The target is the PA domain of the E3 ubiquitin-protein ligase RNF128 from Bos taurus.

Target sequence: SPLEPVAGVLVPPDGPGALNACNPHTNFTVPTVPGDWGSSVQVSWLALIQRGGGCTFADKIHLAYERGASGAVIFNFPGTRNEVIPMSHPGAGDIVAIMIGNLKGTKILQSI

Starting minibinder sequence: MKSDKEKYARLRIIIIVPKEKAPTNEEAQAMLNDYRKLFEEDAQVLGATVRRNPSGNPVMEFDLRFRV

Folding the sequences together gives this model.
Amino acid sequence: SPLEPVAGVLVPPDGPGALNACNPHTNFTVPTVPGDWGSSVQVSWLALIQRGGGCTFADKIHLAYERGASGAVIFNFPGTRNEVIPMSHPGAGDIVAIMIGNLKGTKILQSI
Amino acid sequence: MKSDKEKYARLRIIIIVPKEKAPTNEEAQAMLNDYRKLFEEDAQVLGATVRRNPSGNPVMEFDLRFRV
Repeated sequence: SPLEPVAGVLVPPDGPGALNACNPHTNFTVPTVPGDWGSSVQVSWLALIQRGGGCTFADKIHLAYERGASGAVIFNFPGTRNEVIPMSHPGAGDIVAIMIGNLKGTKILQSI
Repeated sequence: MKSDKEKYARLRIIIIVPKEKAPTNEEAQAMLNDYRKLFEEDAQVLGATVRRNPSGNPVMEFDLRFRV
């Protein structure tokens, strides 16, 4: 049977040079939507993180989990194909993680 | 022979676009179609929609199934 989808707004790390999320102080600015009576409610979100930077996929996934992401989307190095790598990540928490191709990640960054 | 159980990840990916990058509904629809084609290269696209939020920004939603 199909699993229920993990849903969220794609959000890259804050700041120049932070896309790999290897700095343990990496932060994300998660969009809000209007809630009841003028309040703001944080949406469910997926961390959009670049492969590389000297830390592991597990490090990136764990950071995303620590920041409250529902999942992680890791985009590959420039010049790579659109590989999707199964994510097995003991110690990173129970969030789904997938890899997308570099061109998809780059296009998303240019659009947001 | 290794296990042949297929594993899939189902994601609903939401991309919020600044309104100035797709100011008309035609432009927002064209952007949606471009992303659909890109995602179809390595995922099953189960659904793709675009709407505008109250701030006027296009909100694209892609219901995707990835083999992992």

All structures and outcomes described here are predicted by a model, and none has been checked in the laboratory.

The first variant combines P23R and Y35F, and it scores about level with the starting design. Binder position 23, in a loop, makes no lasting contact with the target as either residue. Y35, in the binder's second helix, lies against target K107, I108 and S111, with hydrogen bonds to S111 and to the backbone of K107 and I108. Phenylalanine loses those bonds but keeps the packing, which suggests that the hydroxyl is dispensable. The starting sequence remains the working design, the one on which variants are built and against which they are judged.

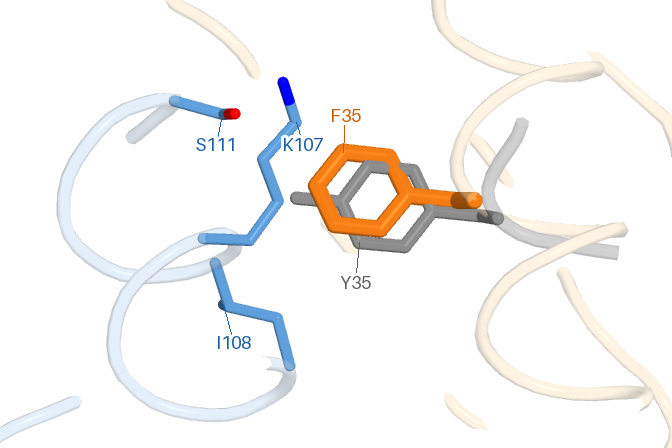
Y35F beside target K107, I108 and S111, with the old side chain in gray, the new one in orange and target residues in blue. These views use one predicted model apiece and draw its polar contacts as dashes; the discussion ignores those that don't recur across predictions.

With R12H and V68N, the calculation shows no real preference. Position 12, in the binder's first strand, forms backbone hydrogen bonds with target V6 and G8 and rests against A7. Histidine preserves all of this, as one might expect when strands pair through their backbones. Binder residue 68 only grazes the target before and after. Neither swap is kept.

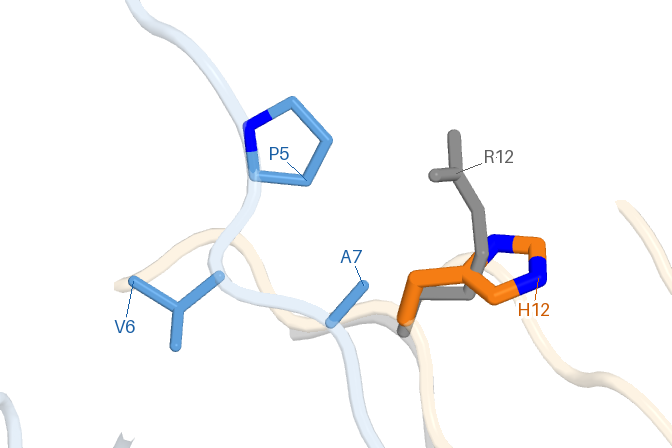
R12H with target P5, V6 and A7.

L38Y alone ties with the working design. In the binder's second helix, L38 contacts target K104 and K107, and tyrosine holds on to both while reaching L103 as well. There seems to be room for a ring here, but the added contact brings no net reward, and leucine stays.

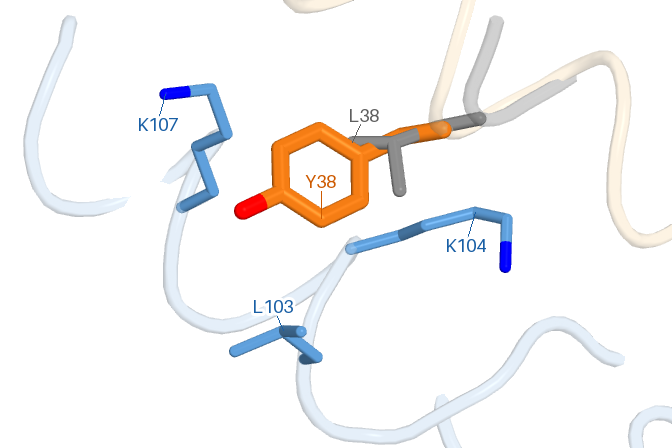
L38Y near target L103, K104 and K107.

Y35F by itself is neither favored nor disfavored. The ring again stays against target K107, I108 and S111 while the hydrogen bonds disappear. With no second swap involved, this is cleaner evidence that those bonds add little, perhaps because water can satisfy the same groups. The working design retains Y35.

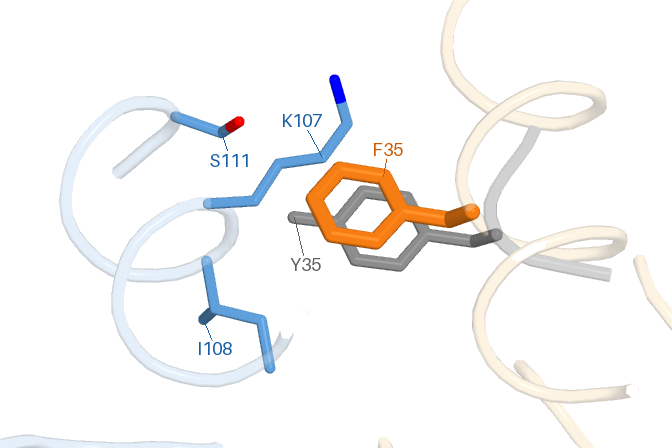
Y35F against target K107, I108 and S111.

The pairing of M1D and R12L scores above the working design. Binder residue 1 has no stable contact in either form. L12 keeps the backbone bonds to target V6 and G8 and the contact with A7, and it also touches P5. A nonpolar side chain plausibly suits this proline and alanine surface better than a charged one, although the effects of the two swaps cannot be separated. Both enter the working design.

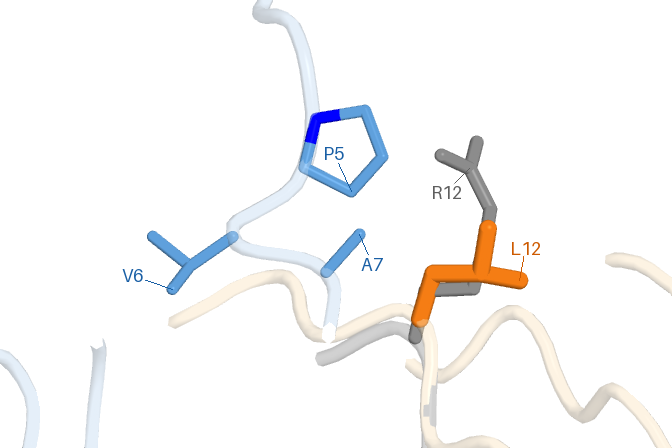
R12L alongside target P5, V6 and A7.

P23S with Y35L leaves the score essentially unchanged. Binder position 23 still makes no settled contact. Leucine at 35 touches only target K107, giving up the tyrosine's hydrogen bonds and its packing against I108 and S111. Even the ring thus appears replaceable, though new contacts elsewhere, such as binder L38 with target L103, may compensate. The variant is set aside.

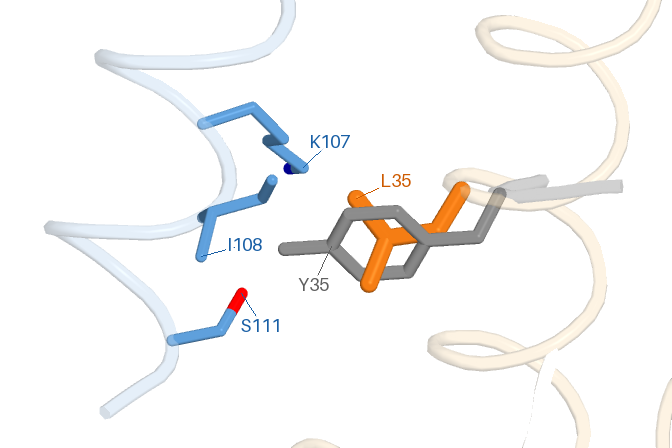
Y35L with target K107, I108 and S111.

For K5P, the result is about even. K5, in the binder's first helix, has no regular partner on the target, whereas the proline variant forms a backbone hydrogen bond to target S1. That residue is the very start of the target chain, where likely flexibility may make a bond worth little. Lysine is retained.

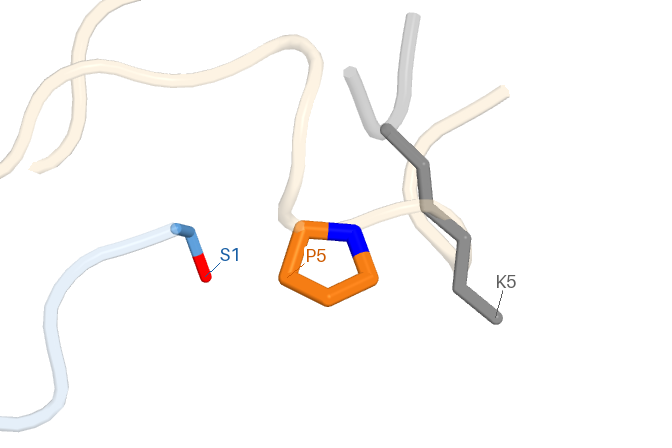
K5P and target S1.

V17Y is strongly disfavored by the calculation. V17, in the binder's first strand, only brushes target S111, and tyrosine makes fuller contact with it. However, nearby binder P18 loses its contact with target I112, and binder K21 loses its hydrogen bond to the backbone of Q110. A likely reading is that the bulky ring displaces the loop that follows the strand, so one closer contact comes at the expense of the surrounding fit. V17 stays.

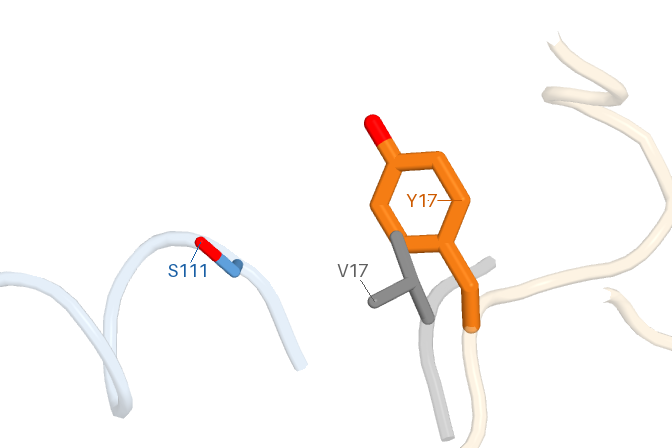
V17Y next to target S111.

Together, L11M and I15V score below the working design. Both sit in the binder's first strand. Methionine at 11 keeps leucine's contacts with target V96 and I98 and adds A97. At 15, isoleucine nestles against target L10 and I108, while the shorter valine scarcely reaches L10 and I112. Binder Y35 also loses its bonds to the target backbone. Poorer hydrophobic filling at 15 is a reasonable explanation, but methionine may share the blame, and both swaps are dropped.

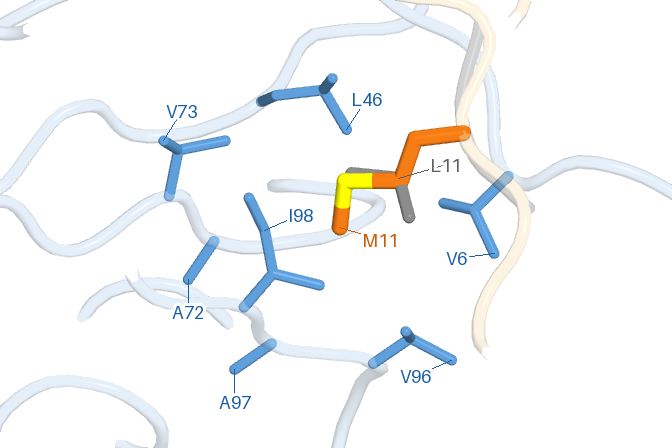
L11M among target V6, L46, A72, V73, V96, A97 and I98.

The calculation disfavors R10K. At this position in the binder's first strand, lysine preserves the charge, the contact with target P5 and the backbone pairing with V6, but it lacks arginine's hydrogen bond to the backbone of target L3. The longer reach and broad guanidinium group of arginine may suit this loop better. The bond alone is an incomplete explanation, since the K5P variant loses it without penalty. R10 remains.

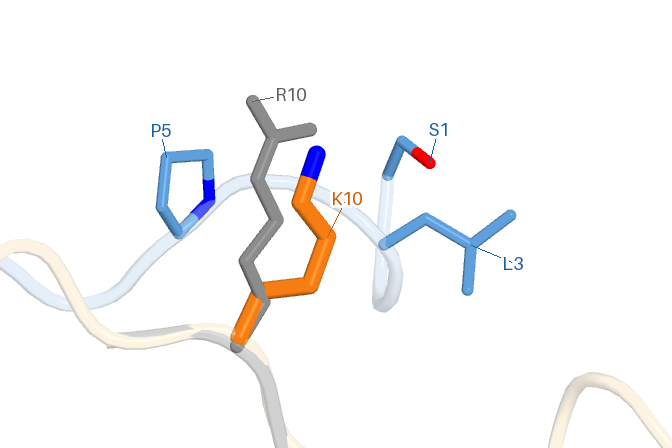
R10K with target S1, L3 and P5.

A variant carrying K21D and D34K comes out on a par with the working design. In the binder's loop, K21 bonds to the backbone of target Q110 and leans on S111, whereas aspartate hardly meets Q110. Binder position 34 only skims target K107 with either charge. Both positions may be exposed enough to tolerate a charge reversal, though their effects could also cancel. Neither swap is carried forward.

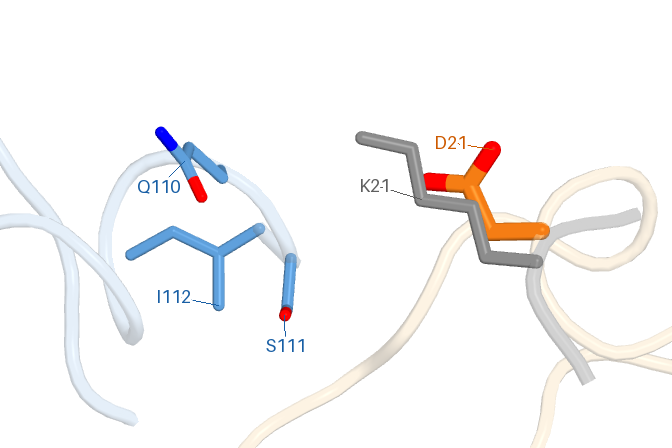
K21D near target Q110, S111 and I112.

Y35F, now made in the design containing D1 and L12, makes no appreciable difference to the score. Phenylalanine once more keeps the packing against target K107, I108 and S111 without the hydrogen bonds. The tolerance therefore holds in this background too, and the working design is unchanged.

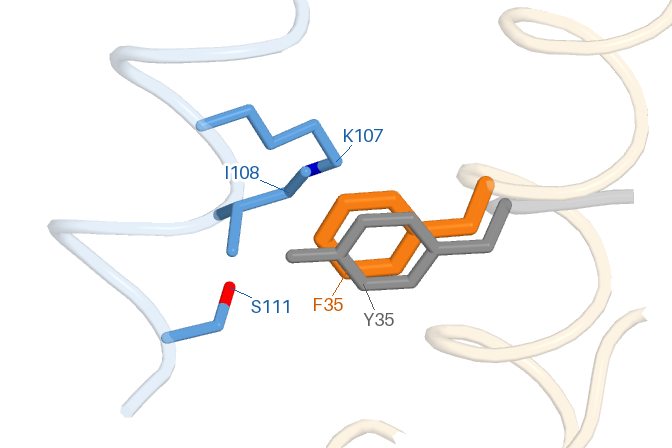
Y35F shown with target K107, I108 and S111.

R10V plus K21N is disfavored. Valine at binder position 10 maintains the backbone pairing with target V6 and the contact with P5, but its side chain cannot hydrogen-bond to L3. Asparagine at 21 trades lysine's contacts for a bond to the backbone of target S111. Because R10K is disfavored alone and the K21D variant is tolerated, losing arginine is the likelier cause, though this pair does not prove it. Both swaps are discarded.

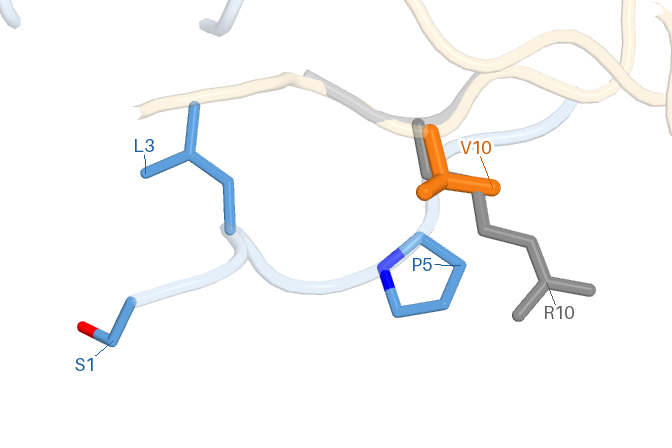
R10V beside target S1, L3 and P5.

I15L scores slightly above the working design. The binder side chain stays against target L10 and shifts its other contact from I108 to I112, with no contact changes elsewhere. Leucine and isoleucine are the same size but branch differently, so the small gain probably reflects shape. That fits the earlier hint that valine is too short for this hydrophobic patch. L15 joins the working design.

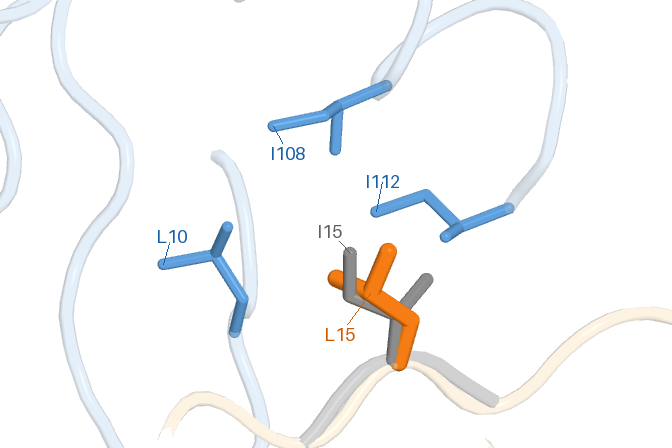
I15L among target L10, I108 and I112.

L38M with V68K is slightly favored by the calculation. Methionine at binder position 38 keeps the contacts with target K104 and K107 and extends to I108, which the tyrosine tried here does not reach. Its flexible chain may fit more deeply against the target helix. Binder residue 68 gives up a marginal contact with target I98, and binder D34 gains a salt bridge to target K107. The modest benefit cannot be assigned to either swap, and both are carried forward.

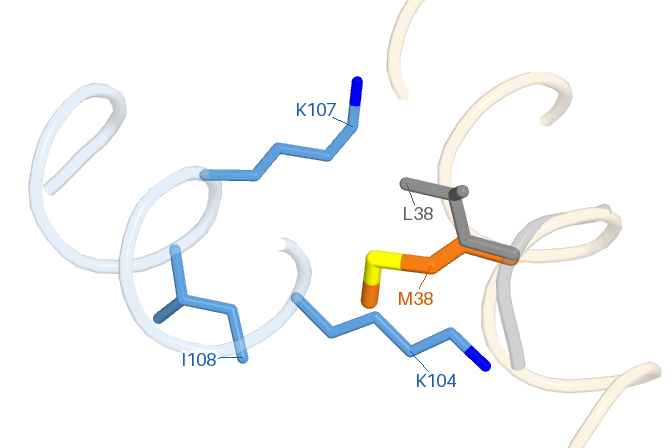
L38M against target K104, K107 and I108.

With K21W, the score stays about where it is. Tryptophan loses lysine's bond to the backbone of target Q110 and makes only glancing contact with Q110 and S111, while binder Y35 stops packing against S111. As with aspartate, the result suggests that this loop side chain contributes little. K21 is kept.

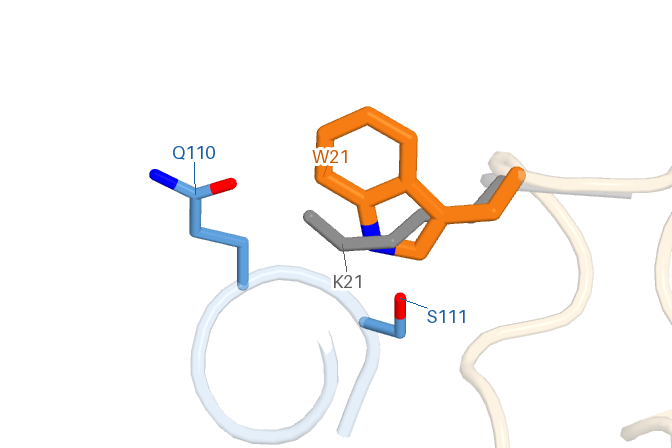
K21W by target Q110 and S111.

L12Y roughly matches the working design and is not adopted. Both residues make the backbone bonds to target V6 and G8 and touch A7. In this background binder L12 no longer contacts target P5, so that contact is a doubtful explanation for the earlier gain from M1D and R12L. The strand pairing, in contrast, survives every side chain tried at position 12.

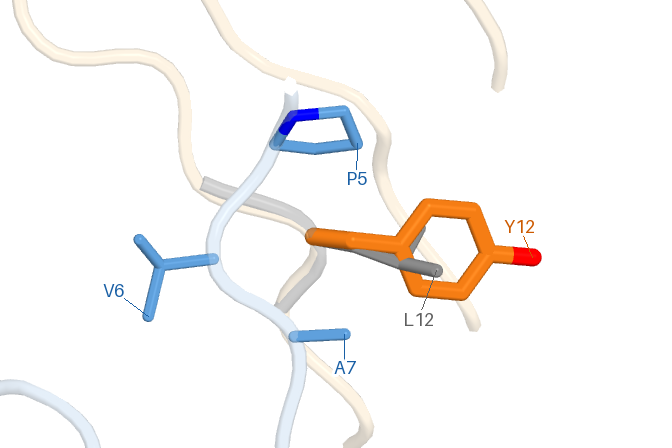
L12Y with target P5, V6 and A7.

The best design overall carries M1D, R12L, I15L, L38M and V68K. It scores far above the starting design, and its interface is predicted with confidence.

Final minibinder sequence: DKSDKEKYARLLIILIVPKEKAPTNEEAQAMLNDYRKMFEEDAQVLGATVRRNPSGNPVMEFDLRFRK

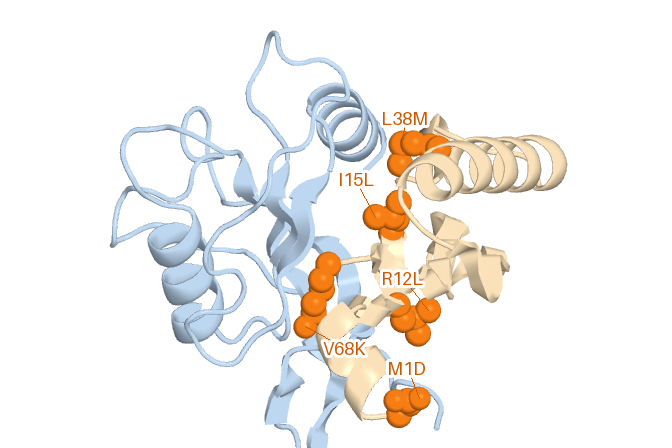
The whole final complex, with the target in pale blue, the binder in pale orange and the side chains that differ from the start as orange spheres.

For this target, the predictions favor a binder strand whose positions 10, 12 and 14 pair through the backbone with target V6, G8 and L10. Nonpolar side chains line that strand: binder L11 meets target V6, V96 and I98, binder I13 and L15 meet L10, and binder I14 and I16 meet V9. Position 10 does best as arginine, reaching toward target L3. Leucine is slightly preferred at 15, where it also touches target I112, while leucine and tyrosine serve about equally at 12.

The favored designs also lay a binder helix against target K104, K107, I108 and S111. Position 35 accepts tyrosine, phenylalanine or leucine and does not appear to need a hydroxyl. Methionine at 38 belongs to a slightly favored pair of swaps. Binder D34 forms a modelled salt bridge with target K107, as E41 and D42 do with K104, although no variant isolates the value of these bridges. Binder loop positions 21 and 23 are permissive.

The predictions argue most strongly against a bulky ring at binder position 17, where valine fits. They also argue against replacing R10, even with lysine, and, less certainly, against shortening the side chain at 15.